Recognition of pseudoazurin by a designed antibody fragment

The starting design was an antibody Fv modelled against pseudoazurin, a small copper protein from Pseudomonadota. All structures and binding effects described here were computed rather than measured.

Target sequence: MKTWLVAAWLCCSAGMATAAEHTVQMLNSGPEGSMVFSPQYLTVAVGDTVRFKAVNSGHYVRSLALPDGVEPWLSEEDQDYSVRIDQPGVYFYMCPPHLMMAMVGIIQAGAPVNLAQVREVAADKRGRILMNGPRFDALLGRLR

Starting design: VH: EVQLVQSGPELKKPGASVKVSCKASGYSFAEFVINWVRQAPGQGLEWMGWILVGIGLPTYADDFKGRFVFSLDTSVSTAYLQISSLKAEDTAVYYCEREDDPSNWGQGTLVTVSS VL: DIQVTQSPSSLSASVGDRVTITCITSTDRLDDLNWYQQKPGKVPKLLISGDLFLLPGVPSRFSGSGSGTDFTLTISSLQPEDVATYYCLQYHGFIMTFGQGTKVEIK

Folding the sequences together gives this model.
Amino acid sequence: MKTWLVAAWLCCSAGMATAAEHTVQMLNSGPEGSMVFSPQYLTVAVGDTVRFKAVNSGHYVRSLALPDGVEPWLSEEDQDYSVRIDQPGVYFYMCPPHLMMAMVGIIQAGAPVNLAQVREVAADKRGRILMNGPRFDALLGRLR
Amino acid sequence: EVQLVQSGPELKKPGASVKVSCKASGYSFAEFVINWVRQAPGQGLEWMGWILVGIGLPTYADDFKGRFVFSLDTSVSTAYLQISSLKAEDTAVYYCEREDDPSNWGQGTLVTVSS
Amino acid sequence: DIQVTQSPSSLSASVGDRVTITCITSTDRLDDLNWYQQKPGKVPKLLISGDLFLLPGVPSRFSGSGSGTDFTLTISSLQPEDVATYYCLQYHGFIMTFGQGTKVEIK
Repeated sequence: MKTWLVAAWLCCSAGMATAAEHTVQMLNSGPEGSMVFSPQYLTVAVGDTVRFKAVNSGHYVRSLALPDGVEPWLSEEDQDYSVRIDQPGVYFYMCPPHLMMAMVGIIQAGAPVNLAQVREVAADKRGRILMNGPRFDALLGRLR
Repeated sequence: EVQLVQSGPELKKPGASVKVSCKASGYSFAEFVINWVRQAPGQGLEWMGWILVGIGLPTYADDFKGRFVFSLDTSVSTAYLQISSLKAEDTAVYYCEREDDPSNWGQGTLVTVSS
Repeated sequence: DIQVTQSPSSLSASVGDRVTITCITSTDRLDDLNWYQQKPGKVPKLLISGDLFLLPGVPSRFSGSGSGTDFTLTISSLQPEDVATYYCLQYHGFIMTFGQGTKVEIK
């Protein structure tokens, strides 16, 4: 009796995994090039937090496509911004003033349940890319 | 704080030229697009075009190809709109604008063309 | 040849009324459609970015909807401070086109 109840408590406690925090830097110049979220493609677990760090001035985060049930993202320019990733899927986002320079990013949590939606939105936004087009194409080409 | 401060009002005769300035502060000027927007008295807004500051690449709306020239002086974080061969129909308020969420507009520059 | 037709050109409504402004675009391949408010004697102010995002500080009575070629700005309960001219702005690639504007007045 007592040993089974202690084991049940330990199993419940062990089921509470610590969520990880990830950082995405908003940069004028980074390893991926100019006007970039770094890393551009981030794989996370459902329940993790992503912190966008305003390293250089003039950047903010706006969502382009999110899994169903996720509220739209809009951060304030030059402010750090944190989001918790509560749903599986693909989180596609941009820095609005730098969309034409391909300042976009991908966060993937689990199965890519909204892949078709993300590809449709990306195809639509491709017409607004003036600089760094190959980078945009390579980023979206990583989606499977 | 992002600010766009434009030059003061201009009174010109037909056939003259004018150069409107738009001085930017509070952000990295070379990293953004500057739009130019016209509003004739009592009329709506008209997008004239934009300039990609980092490479100095202008794009003009069809009605503004010709007499309208966008230029820059990055050493003083300033964008310029030059209008040559002024006509009475060029009488308007001219805005510079940095596209973002929220947008940042200059206060506007009234150019009046009359004989 | 991109055209944006905004309707009505003007309207007059009572405080508390629901107001609807429509933009019809000549092409259905929009990147974004923005809504601007310009109060008399003031510079334009962005209200809704990309037809979805209500900007910070914009009252919740403002909303945007639509897709394809048919877009709507709604003021659910008109207030005296909403007297302004409203403009939509369509993006199509690198070209931007304003609607003609809708002047909103209180009767």

Binder residues carry H: for the heavy chain or L: for the light chain, and target residues carry no prefix. Numbering runs sequentially along each chain and follows no antibody scheme.

The heavy chain sat over a cluster of target loops. H:F32 lay against G58, P97 and H98, while H:V33 and H:W50 met M100. Its third loop formed salt bridges from H:R98 to E77, H:E99 to R128 and H:D101 to R62. In the light chain, L:F53 rested on R62, P72 and L74. Along a target helix, L:D32 paired with K125 and R128, and L:Y91 and L:F94 also leaned on R128.

Bearing the H:D101->Q substitution in CDR-H3, the binder was predicted to bind more strongly. Glutamine kept the packing and backbone hydrogen bond with Y60, but exchanged the R62 salt bridge for a hydrogen bond to the backbone of S75. The neighbouring H:D100 stopped packing against Y60. A neutral amide can donate hydrogen bonds and costs less to bury than a carboxylate, which may have outweighed the lost ion pair. This variant became the baseline.

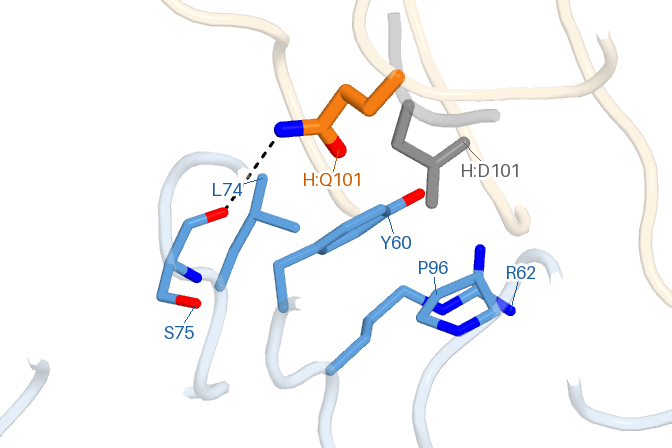
H:D101->Q is shown near Y60, R62 and S75, with the old side chain gray, the new one orange and target residues blue. The close-ups each come from a single predicted structure, whose polar contacts are dashed; the text counts only contacts that most of the models share.

Once L:F53->A in CDR-L2 and L:Y91->T in CDR-L3 were introduced together, expected binding fell far below the baseline. The phenylalanine had covered R62, P72, W73 and L74, and the tyrosine had lain against R128. The variant could not be placed reliably on the target. Removing both rings plausibly cost much buried surface, though neither substitution could be blamed alone. Both were discarded.

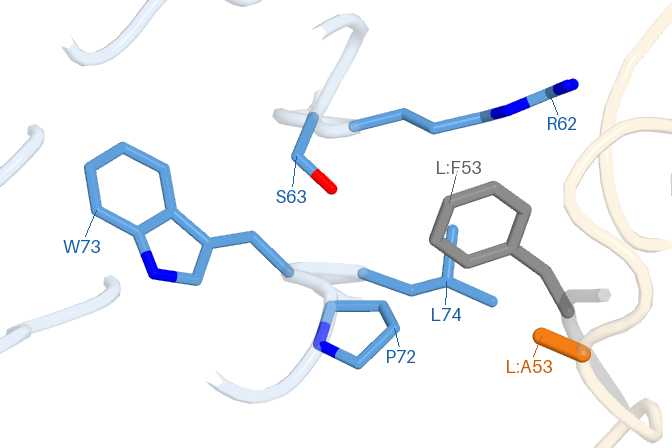
The L:F53->A site is shown with R62, P72, W73 and L74.

With L:Y91->E, predicted binding was essentially unaffected. Packing against R128 gave way to a salt bridge with the same arginine, and L:G93 gained a backbone hydrogen bond to it. Arginine offers both a flat surface and a charge, and the two ways of engaging it seemed of similar worth. The baseline kept tyrosine.

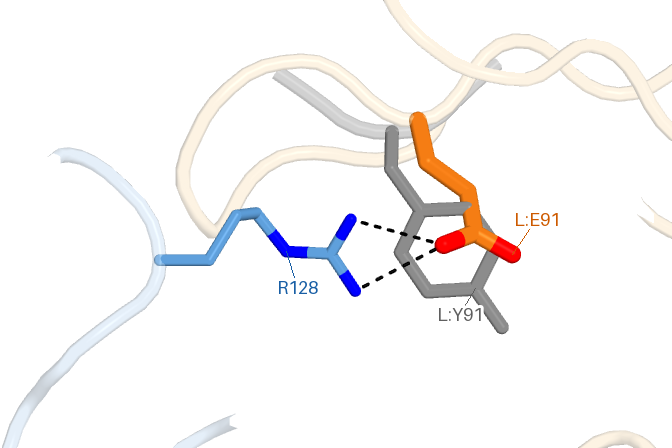
L:Y91->E is shown beside R128.

The substitution L:F53->T seemed, in the model, to hurt binding. Threonine reached only L74, giving up R62, P72 and W73, although L:G93 again gained its hydrogen bond to R128. A short, partly polar side chain probably covered this largely nonpolar patch too poorly. It was not retained.

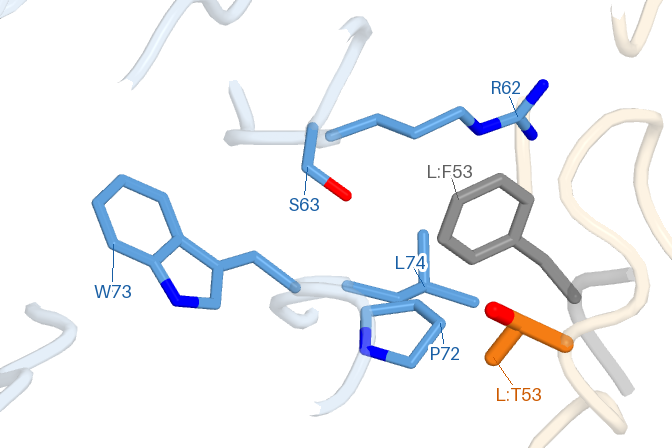
L:F53->T is shown with R62, P72, W73 and L74.

Carrying L:F53->G, the binder was predicted to bind less strongly, and the baseline stood. No dependable arrangement of the complex emerged, so the new contacts were unknown. Glycine left no side chain to meet P72 and L74, and may also have loosened the loop.

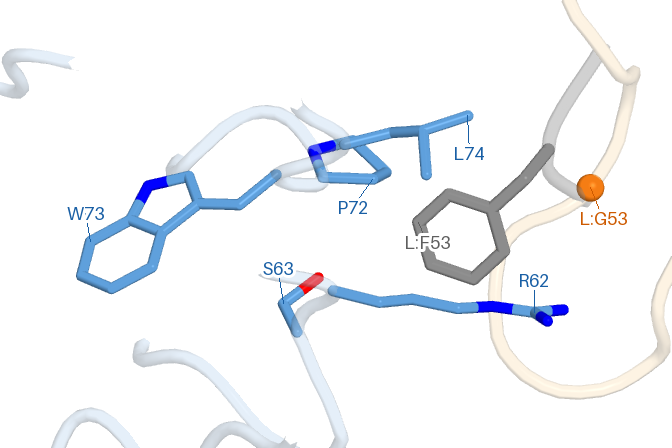
The L:F53->G site is shown alongside R62, P72, W73 and L74.

Once L:G50->K was made in CDR-L2, binding was expected to drop sharply. The glycine had only grazed R62, and the lysine variant gave no trustworthy complex. A long cationic chain beside that arginine could have caused crowding, repulsion or both. Glycine stayed.

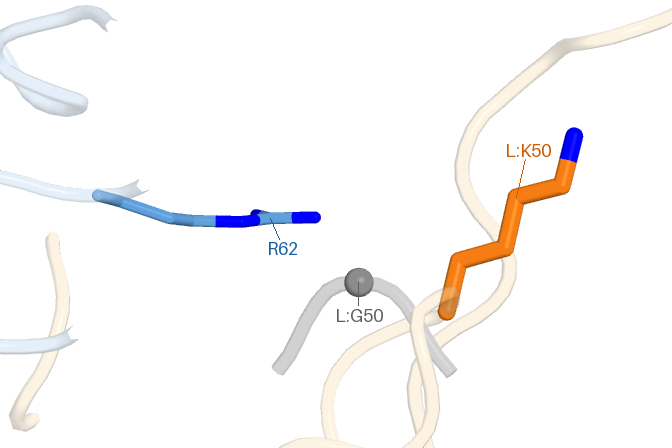
The L:G50->K site is shown with R62.

As for L:F53->W, predicted binding suffered. The placement of the binder was too uncertain to show whether tryptophan kept any of the contacts with R62, P72, W73 and L74. Its double ring may have been too bulky for the space, suggesting that more nonpolar surface was not enough in itself. The substitution was set aside.

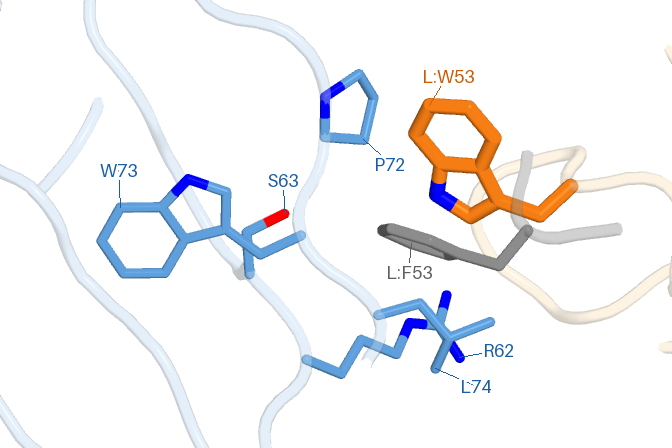
The L:F53->W site is shown with R62, P72, W73 and L74.

The substitution H:D100->S in CDR-H3 appeared to help computed binding. Aspartate had hydrogen-bonded to Y60, whereas serine only brushed Y60 and E77. The gains appeared in its neighbours: H:E99 settled against P96, and H:Q101 packed against E76 and formed a backbone-to-backbone hydrogen bond with E77. Removing a negative charge near E77 may have let the loop sit closer to this acidic stretch. The substitution joined the baseline.

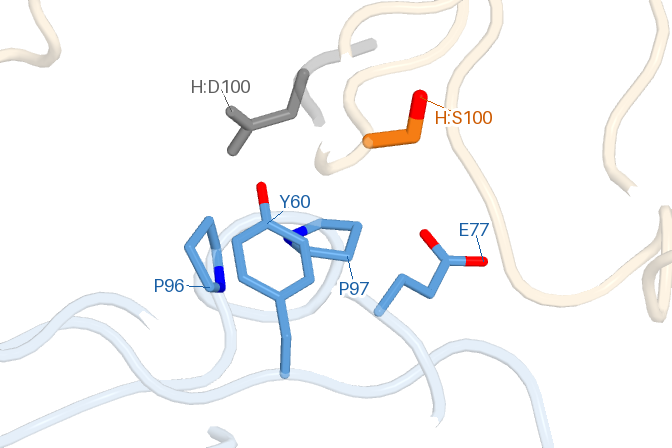
H:D100->S is shown with Y60, E77, P96 and P97.

Bearing both H:E31->D in CDR-H1 and L:F94->L in CDR-L3, the binder was predicted to bind more strongly. The shorter acid kept its contact with M35 and its backbone hydrogen bond to H98, and added a hydrogen bond to N28. Leucine still lay against M100, R128 and L130 but no longer reached I129. Elsewhere, H:L52 met M131 and L:L55 left L74, while H:Q101 lost E76, regained its bond to S75 and rearranged its bond to E77. The two smaller side chains may have fitted better while preserving acidic and nonpolar character, but their contributions could not be separated. Both were carried forward.

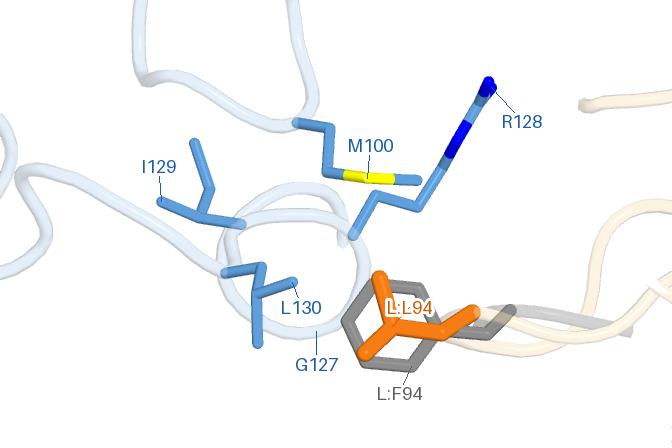
L:F94->L is shown with M100, R128, I129 and L130.

Once L:F53->L was introduced, binding was expected to increase relative to the baseline. Leucine held on to P72 and L74 and let go of R62 and W73. H:Q101 returned to its packing on E76 and its backbone pairing with E77, losing the S75 bond, and H:L52 parted from M131. Set beside threonine, glycine and tryptophan, this suggested that the site preferred a medium-sized nonpolar group able to cover both P72 and L74, and did not require an aromatic ring. This variant became the baseline.

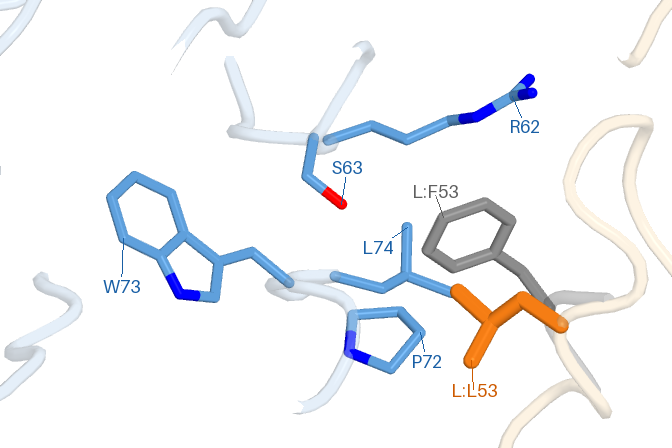
L:F53->L is shown with R62, P72, W73 and L74.

With L:L55->I in CDR-L2 and L:Y91->E together, modelled binding was about unchanged. Isoleucine only skimmed L74, against which L:L55 had again been resting. Glutamate once more replaced packing on R128 with a salt bridge, accompanied by the L:G93 hydrogen bond. H:W50 gained contact with L130, while L:L94 lost M100. The gains and losses apparently balanced, and neither substitution was kept.

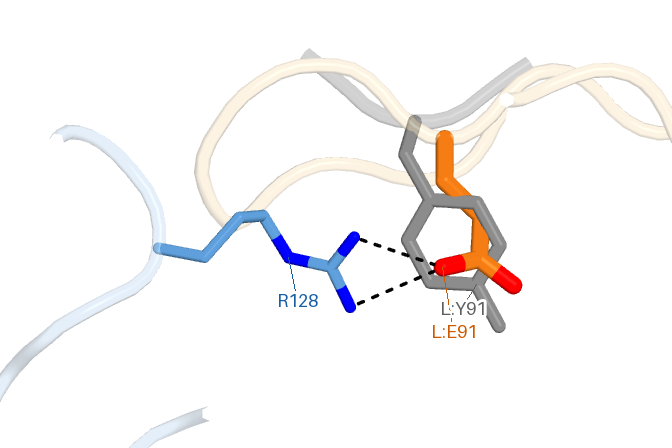
L:Y91->E is shown next to R128.

The substitution L:L94->D seemed to hurt predicted binding severely. Leucine had lain against M100 and R128, whereas aspartate made only glancing contact with G127 and L130. H:Q101 also lost L74, and new contacts from H:W50 to L130 and from H:L52 and H:I55 to M131 did not compensate. Despite the nearby arginine, no salt bridge formed. A short carboxylate was probably ill suited to a site lined by methionine and leucine, and the baseline stood.

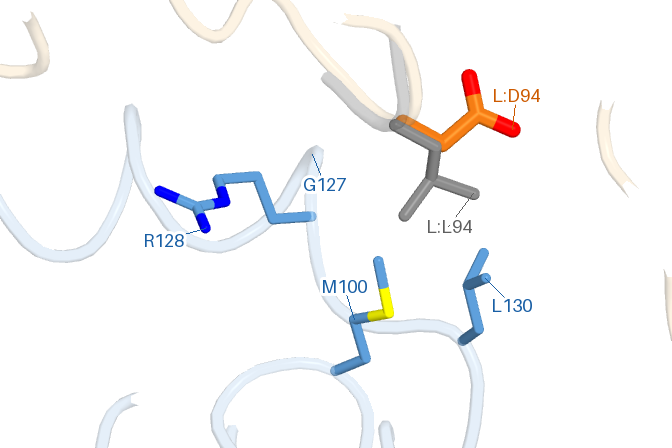
L:L94->D is shown with M100, G127, R128 and L130.

Carrying H:A30->T in CDR-H1 and H:G54->A in CDR-H2, the binder was predicted to bind less strongly. Neither original residue had a steady contact with the target. Threonine made none either, and the new alanine only grazed M131. H:L52 gained L130 and M131, and H:I55 gained M131, but H:Q101 lost E76 and L:L94 lost M100. These contacts did not clearly explain the decline, although replacing glycine might have strained the loop. Both substitutions were dropped.

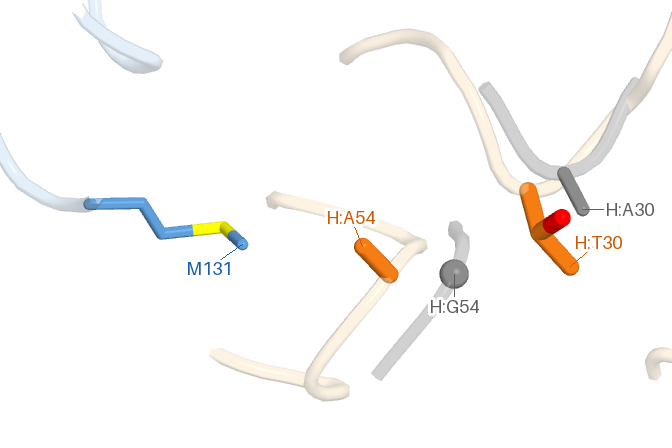
H:G54->A and H:A30->T are shown with M131.

Once L:R29->K and L:L30->K were made in CDR-L1, binding was expected to stay level with the baseline. The arginine had formed a salt bridge with D124, and the leucine had rested on E120, V121 and D124, with a backbone hydrogen bond to K125. L:K29 had no steady partner, and L:K30 merely brushed E120. The contacts did not explain why such losses cost so little, though this edge of the interface may have contributed only weakly. Neither substitution was adopted.

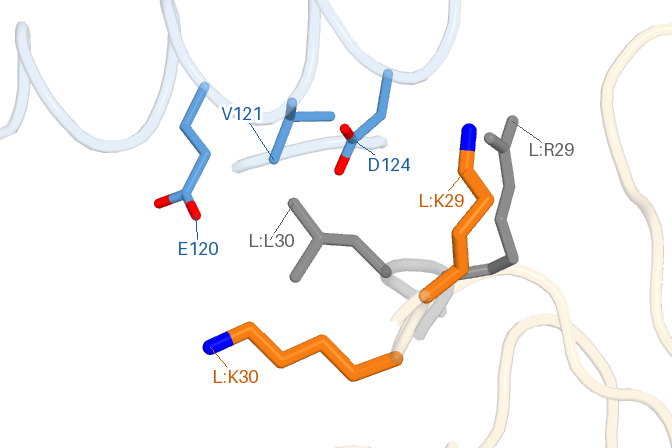
L:L30->K and L:R29->K are shown with E120, V121 and D124.

The best design overall combined H:E31->D, H:D100->S, H:D101->Q, L:F53->L and L:F94->L. It was predicted to bind far better than the starting design, and its interface was modelled with confidence.

Final design: VH: EVQLVQSGPELKKPGASVKVSCKASGYSFADFVINWVRQAPGQGLEWMGWILVGIGLPTYADDFKGRFVFSLDTSVSTAYLQISSLKAEDTAVYYCERESQPSNWGQGTLVTVSS VL: DIQVTQSPSSLSASVGDRVTITCITSTDRLDDLNWYQQKPGKVPKLLISGDLLLLPGVPSRFSGSGSGTDFTLTISSLQPEDVATYYCLQYHGLIMTFGQGTKVEIK

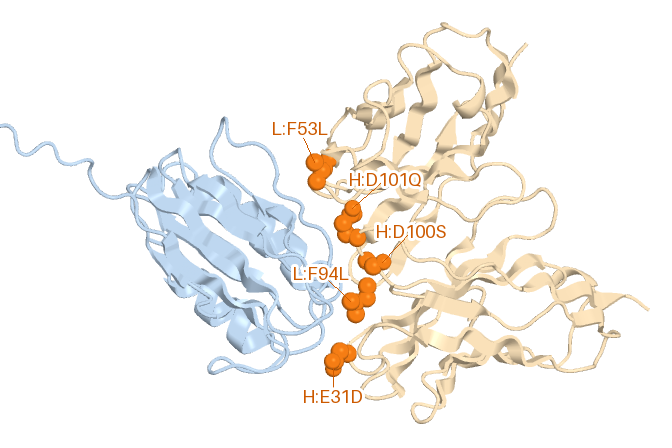
The whole final complex is shown with the target pale blue, the binder pale orange and the side chains that differ from the start as orange spheres.

Taken together, the predictions favored nonpolar side chains of moderate size at two light-chain positions: L:L53 over P72 and L74, and L:L94 against M100 and R128, although the latter was introduced only as part of a pair. In CDR-H3 they favored neutral polar residues, H:S100 and H:Q101, over aspartates near Y60, E76 and E77. H:D31 met M35 and H98, but its N28 bond did not persist in the final model. R128 accepted either tyrosine or glutamate at L:91. The interface also rested on contacts that were never varied: H:F32 on G58, P97 and H98, H:V33 and H:W50 on M100, and salt bridges from H:R98 to E77 and from L:D32 to K125 and R128. The predictions argued against small or oversized residues at L:53, lysine at L:50 beside R62, and aspartate at L:94.